The target was a phage protein from Leptotrichia trevisanii.

Target sequence: MGLQKLLESENQIEKIEKFLKTFKSNFATTNEVEYFLHNNAIEFEKKTLSTTHLLINENNELVGYFSIANKKLNIPKEVVKTFSKTKLKKIGQSSNIKKDGSYEINSYLIGQLGINFSQEIKGEKITGKDLLNEIWILLLEAKKLVNVKYIWLECENNSKLINFYKEFGFDLIDGFENDLKVMFMKI

Starting minibinder sequence: MTKEEKEEIKERKKKLKKLADELGLKVYFSERAEDRQAYFYPKGGNPDDSSSYFEFRVKFVPKR

In silico complex, binder last:
């Protein structure tokens, strides 16, 4: 690699990283949403693991972001047993039922989403509902090209956050063997 | 769209081109202005080379 090519690559990445680092969570410590944008978003984009969408206000300030992936929700057999008969019938219509009894649901993953809480923002800000509405509009368009019936996400076990998603239309799925809560909704 | 909305989108596109340039990126815009959608990508990137190419989708938020 020639010196000029190396210097150009480093300068470009540094400028992009500096811009992404204007994103701040509302916590004193960095959370996963902030960490992903600062450290992982570029690499995931390069590897086509997710698609990152930046929301920019009239002052070219980053006001929020979200990432989308086509990773399917997999619901283990033990969790599936807690569903109502009606819910199982509906989900089954859009699922591959695997040999181990788990349901792999035709769905899009909302991998990351967050509002920029930086005090440096001088222009228009967005709300969590604004952010979910933008995701919803995008995923309705994506569904026209690659059909799915559901969208899903993982969030921290925080009652305010869970209620925020429930008010938008998500349902909580209890019983997963991890610390994050799984929520999904029909689209 | 109203005439005022079309003019705002035009001005926002100009500002976004400046932002992309400041970041060392190129930009292209959705054919439909109402989508308020831009795509930032590296200068000289080869779309067939995942080690060098990426796109950020940029949505510009309307003024209230």
């Amino acid at each position: 690699m020639g010196l000029q090519k190396l210097l150009e690559s480093e300068n470009q990445i540094e400028k992009i990283e500096k811009f992404l680092k204007t994103f701040k969570s509302n916590f004193a410590t960095t959370n996963e949403v902030e960490y992903f944008l600062h450290n992982n978003a570029i690499e995931f984009e390069k590897k086509t693991l997710s698609t990152t969408h930046l929301l920019i206000n009239e002052n070219n300030e980053l006001v929020g972001y979200f990432s989308i992936a086509n990773k399917k929700l997999n619901i283990p057999k033990e969790v599936v047993k807690t569903f109502s008969k009606t819910k199982l019938k509906k989900i089954g219509q859009s699922s591959n039922i695997k040999k181990d009894g788990s349901y792999e649901i035709n769905s899009y993953l909302i991998g990351q989403l967050g509002i920029n809480f930086s005090q440096e923002i001088k222009g228009e800000k967005i709300t969590g509902k604004d952010l979910l509405n933008e995701i919803w509009i995008l995923l309705l368009e994506a569904k026209k090209l690659v059909n799915v019936k559901y969208i899903w996400l993982e969030c921290e076990n925080n009652s305010k956050l869970i209620n925020f998603y429930k008010e938008f239309g998500f349902d909580l799925i209890d019983g997963f063997e991890n610390d994050l809560k799984v929520m999904f909704m029909k689209i | 769209m109203t005439k005022e909305e079309k003019e705002e989108i035009k001005e926002r596109k100009k500002k976004l081109k400046k932002l992309a340039d400041e970041l060392g990126l190129k930009v292209y815009f959705s054919e439909r202005a109402e989508d308020r959608q831009a795509y930032f990508y590296p200068k000289g990137g080869n779309p067939d080379d995942s080690s060098s190419y990426f796109e950020f989708r940029v949505k510009f938020v309307p003024k209230r």

All structures and outcomes described here were computed, and none was measured in an experiment.

The first variant carried E22F, and predicted affinity fell. Glu22, in the binder's first helix, only grazed target Lys15, and phenylalanine did no more. The mutation probably left a hydrophobic ring exposed where a charged side chain had suited the solvent. The starting sequence remained the working design.

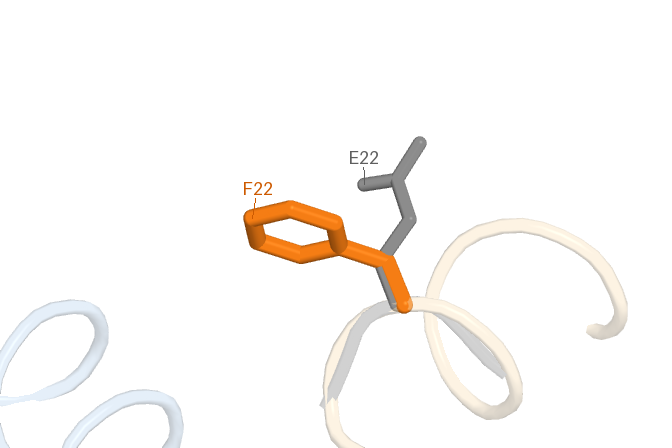
E22F, with no target residue near enough to draw; close-ups show old side chains in gray, new ones in orange and any target residues in blue. The close-ups each come from a single predicted structure, whose polar contacts are dashed; the text follows the consensus of the predictions, so the two can differ.

R12Y left predicted affinity about where it was. From the first helix, binder Arg12 had hydrogen-bonded to the backbone of target Ile56 and Asn57 and rested against Glu58. Tyrosine found no lasting contact. New packing elsewhere may have compensated: binder Leu19 met target Ile56, and binder Phe60 met target Asn57 and Glu58. The mutation was not kept.

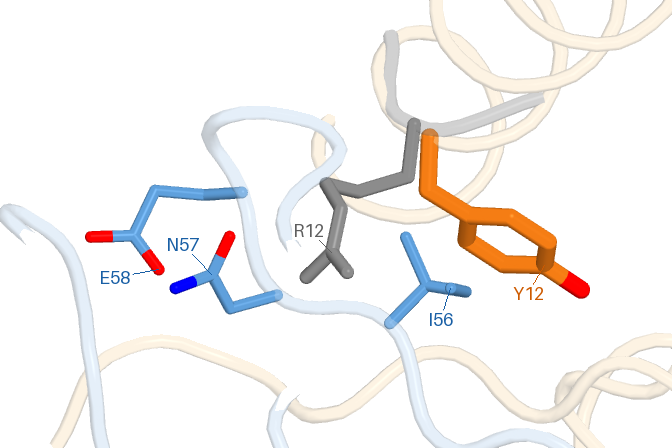
R12Y beside target Ile56, Asn57 and Glu58.

Combining R12Y with L16W was predicted to destabilize the complex severely. Binder Leu16, one helical turn from Arg12, had lain against target Ile56. The variant could not be placed reliably on the target, so its contacts were unknown. Since R12Y alone had been tolerated, suspicion fell on the bulky tryptophan.

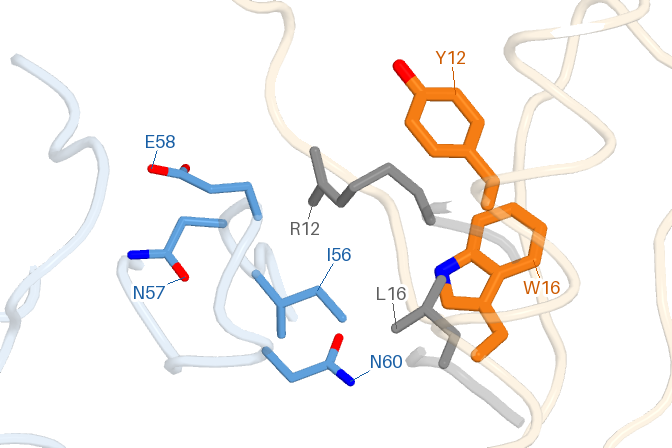
R12Y and L16W with target Ile56, Asn57, Glu58 and Asn60.

With V58I, predicted affinity rose. Binder Val58 sat in the third strand, which paired with a target strand through backbone hydrogen bonds, and its side chain touched target Leu54 and Ile56. Isoleucine kept both partners, while neighboring binder Lys59 gained packing against target Glu134. Isoleucine shares valine's strand-friendly branching, and its extra carbon may have filled this hydrophobic patch more fully. This variant became the working design.

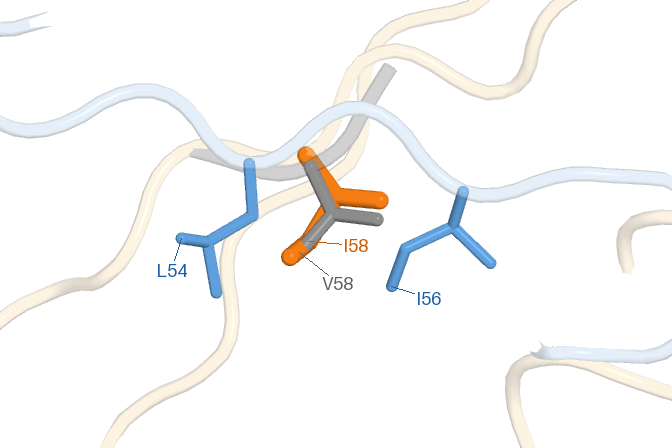
V58I against target Leu54 and Ile56.

L16W, added alone to the new working design, was expected to reduce affinity sharply. Binder Leu16 now only brushed target Ile56 and Asn60, yet tryptophan left no dependable model of the complex. A light contact need not mean spare room, and the large indole ring probably did not fit between helix and target.

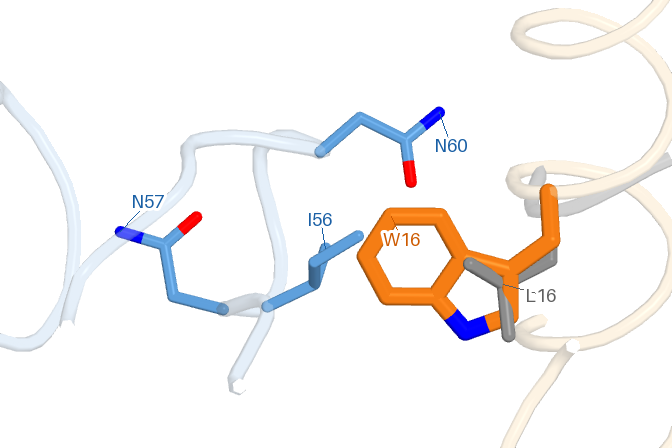
L16W overlaid on the earlier design's pose, with target Ile56, Asn57 and Asn60.

The pair K59L and V61I was predicted to impair binding. In the binder's third strand, Leu59 kept the backbone hydrogen bonds to target Leu54 and Ile56 and added packing against Leu55, but gave up lysine's salt bridge to target Glu134, which paired with binder Arg36 instead. In the following loop, binder Ile61 retained valine's contacts and also reached target Ile126. The added contacts brought no net benefit, and this variant could not separate the two mutations.

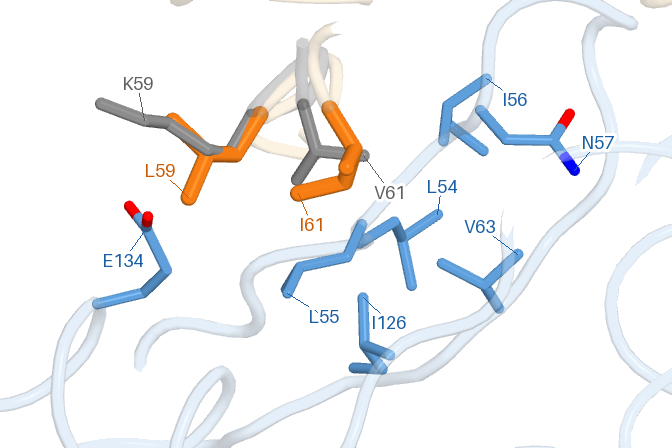
K59L and V61I among target residues including Leu55, Ile56, Ile126 and Glu134.

Predicted affinity fell steeply when L16W accompanied K59L. No trustworthy arrangement emerged, so the fate of binder Lys59's strand pairing could not be read. The result resembled that of L16W alone, suggesting that the tryptophan was enough to explain it.

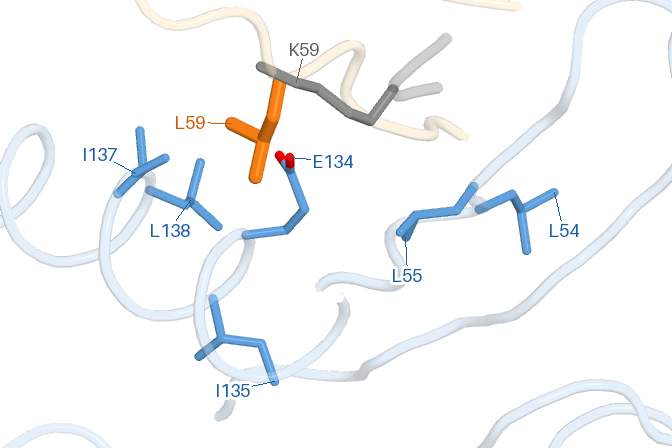
K59L overlaid on the earlier design's pose, near target Leu54, Leu55, Glu134 and Leu138.

L16W with G44D was likewise predicted to destabilize the complex greatly. Gly44 lay in a binder loop with no persistent target contact, and once again the variant's position on the target was uncertain. Whatever aspartate did to that loop, it did not offset the tryptophan.

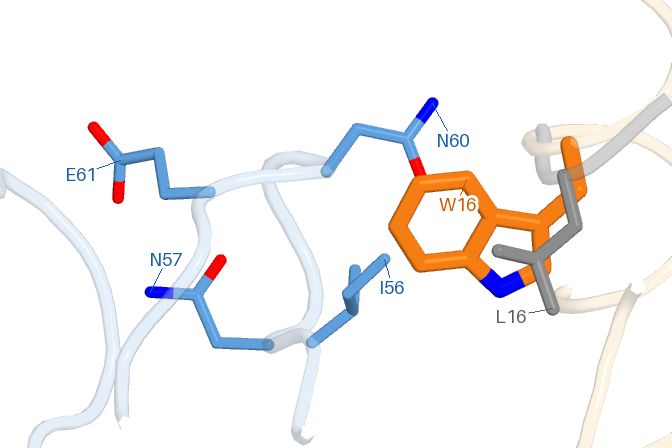
L16W superimposed on the earlier design's pose, with target Ile56, Asn57, Asn60 and Glu61.

R12Y returned, now on the V58I background, and predicted affinity fell. Tyrosine again gave up arginine's hydrogen bonds to the backbone of target Ile56 and Asn57, along with its packing against Glu58. Binder Val61 and Arg64 gained contacts with target Glu124, but the Leu19 and Phe60 gains seen earlier did not recur. The cost of losing arginine seemed to depend on how the rest of the interface adjusted.

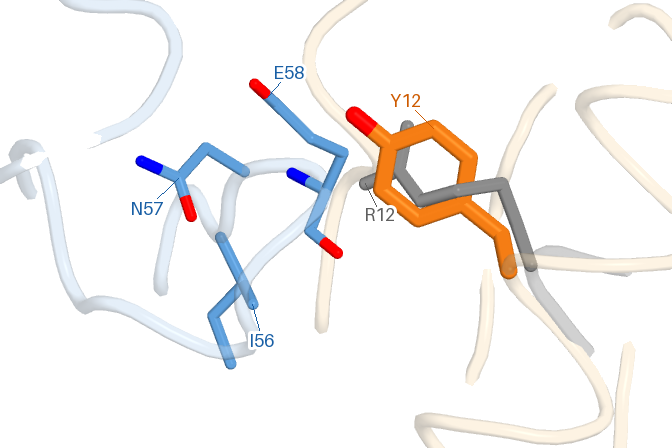
R12Y next to target Ile56, Asn57 and Glu58.

K59L by itself made little difference to predicted affinity. Leucine preserved the strand pairing and touched target Leu55, while binder Arg36 took over the salt bridge to target Glu134. Binder Arg12 lost its hold on target residues 56 to 58 as binder Phe60 gained contacts there. These exchanges may have cancelled out, and Lys59 was retained. The comparison suggested that V61I, alone or through the combination, had caused the earlier decline with K59L and V61I.

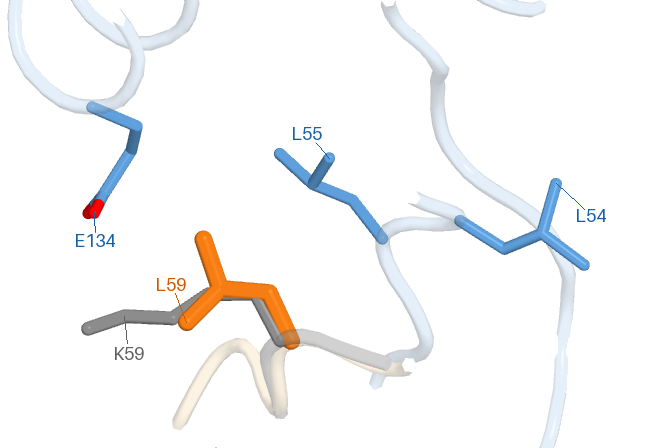
K59L with target Leu54, Leu55 and Glu134.

Retried alongside the retained V58I, E22F was predicted to impair binding severely. Both glutamate and phenylalanine made only glancing contact with target Lys15, so the contacts did not explain the size of the loss. One possibility was that glutamate helped support the binder's own lysine-rich helix.

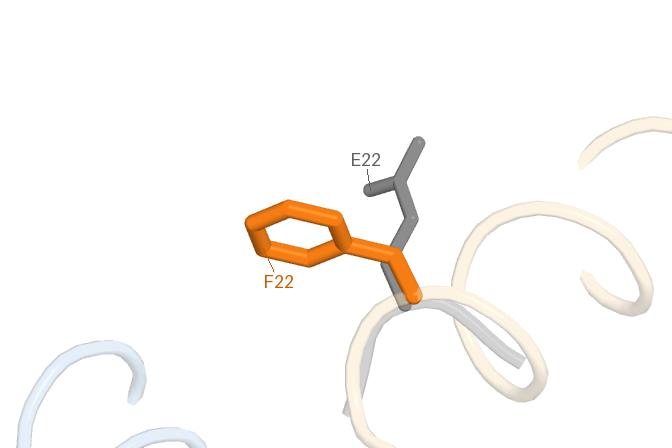
E22F, with no target residue close enough to appear.

S51D left expected affinity essentially unchanged. In a binder loop, Ser51 had made a backbone hydrogen bond to target Lys46, whereas aspartate only skimmed that residue. The opposite charges formed no salt bridge, and the mutation was set aside.

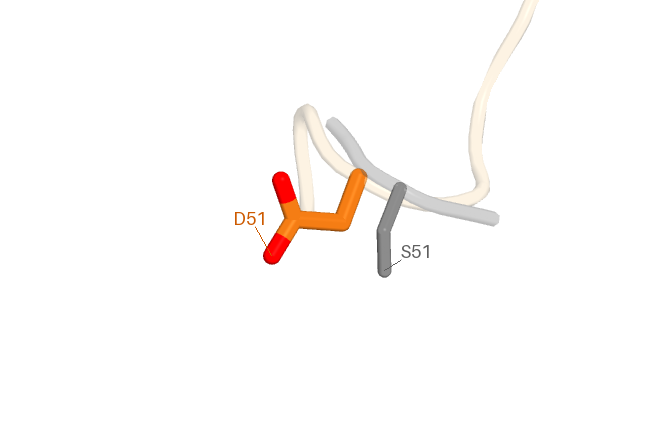
S51D, with no target residue within drawing range.

Together, E22F and K59L were expected to reduce affinity greatly. Binder Phe22 still hardly reached target Lys15, while Leu59 kept its backbone bonds and lay against target Leu55 and Phe66 instead of Glu134. Elsewhere, binder Gly24 lost its hydrogen bond to target Gln12, binder Phe54 its packing against target Ile16, and binder Arg57 its salt bridge to target Glu45. The single mutations pointed to E22F as the likelier cause.

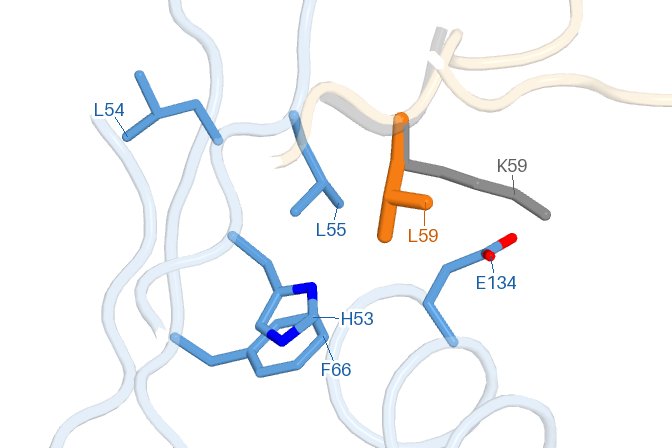
K59L amid target His53, Leu54, Leu55, Phe66 and Glu134.

F56L with V61I was predicted to improve binding greatly. In the binder's third strand, Phe56 had pressed against target Leu20, Ile42, Thr52 and Leu54; the smaller leucine only lightly touched target Ile16, Ile42 and Leu54. Binder Ile61 kept the backbone pairing with target Ile56, but its packing moved from target Leu55 and Ile56 to Asn57. Binder Arg64 gained a backbone hydrogen bond to target Glu124, while binder Arg57 lost its backbone bond to target Thr52 and binder Ile58 its contact with target Leu54.

These mostly lighter contacts did not readily explain the gain. Leucine may have let the strand settle with less strain, but F56L was never tested alone, so the credit belonged to the pair. Both mutations joined V58I in the working design.

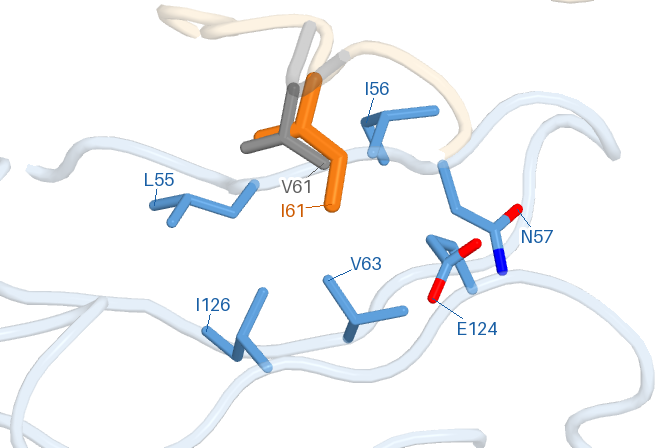
V61I with target residues including Leu55, Ile56, Asn57 and Glu124.

Predicted affinity fell sharply with E55D and I58V. At binder loop position 55, either acid made only marginal contact with target Glu45. Valine at 58 touched target Leu54 as well as Ile56, and other contacts appeared, although binder Phe54 lost its packing against target Glu45. The decline agreed with the earlier preference for isoleucine at 58, but a contribution from E55D could not be excluded. Neither mutation was kept.

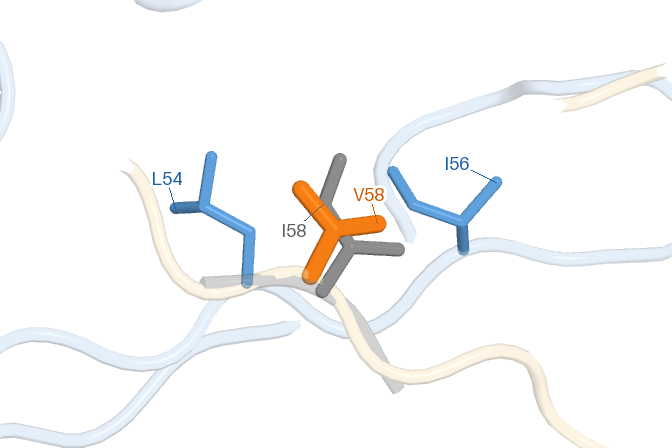
I58V beside target Leu54 and Ile56.

S51K had no appreciable effect on predicted affinity. Binder Ser51 by now only grazed target Lys46, as did the lysine that replaced it. With either charge tolerated, this loop position appeared to matter little, and serine stayed.

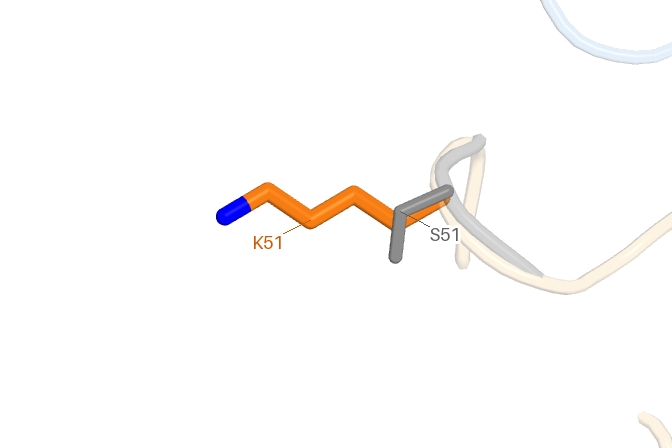
S51K, with no target residue near enough to be shown.

The best design overall carried F56L, V58I and V61I, and its predicted affinity was far above that of the start.

Final sequence: MTKEEKEEIKERKKKLKKLADELGLKVYFSERAEDRQAYFYPKGGNPDDSSSYFELRIKFIPKR

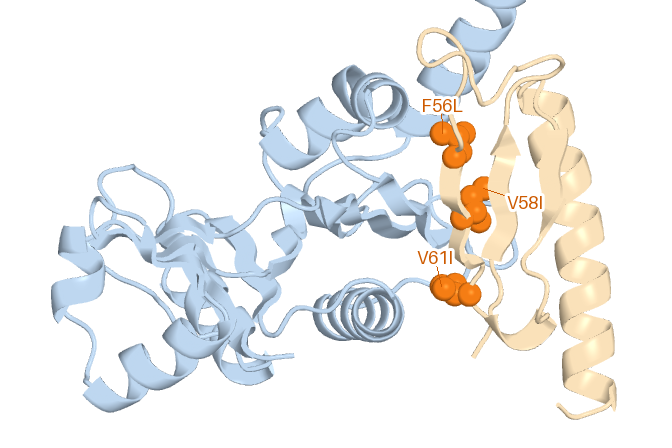
The whole final complex, with the target in pale blue, the binder in pale orange and side chains that differ from the start as orange spheres.

For this target, the predictions favored a binder strand whose backbone, at positions 57, 59 and 61, paired with target Leu54 and Ile56. Its preferred hydrophobic side chains were aliphatic: isoleucine at 58, and leucine at 56 together with isoleucine at 61. Binder Leu19, Leu23, Leu25 and Phe54 covered a largely hydrophobic surface around target Ile16, Phe19 and Ile42, although alternatives were not tested there. Long, positively charged side chains supplied polar contacts, with binder Arg12 and Lys15 bonding to the backbone of target residues 56 to 58, and binder Arg57, Lys59 and Arg64 pairing with target Glu45, Glu134 and Asp130, respectively. The charge at 59 appeared dispensable, and position 51 accepted either charge.

The predictions argued for keeping leucine rather than tryptophan at binder position 16, glutamate rather than phenylalanine at 22 and, less consistently, arginine rather than tyrosine at 12. They also disfavored combining K59L with V61I, or E55D with I58V. Overall, they favored medium-sized hydrophobic side chains along the paired strand and no added aromatic bulk on the helix.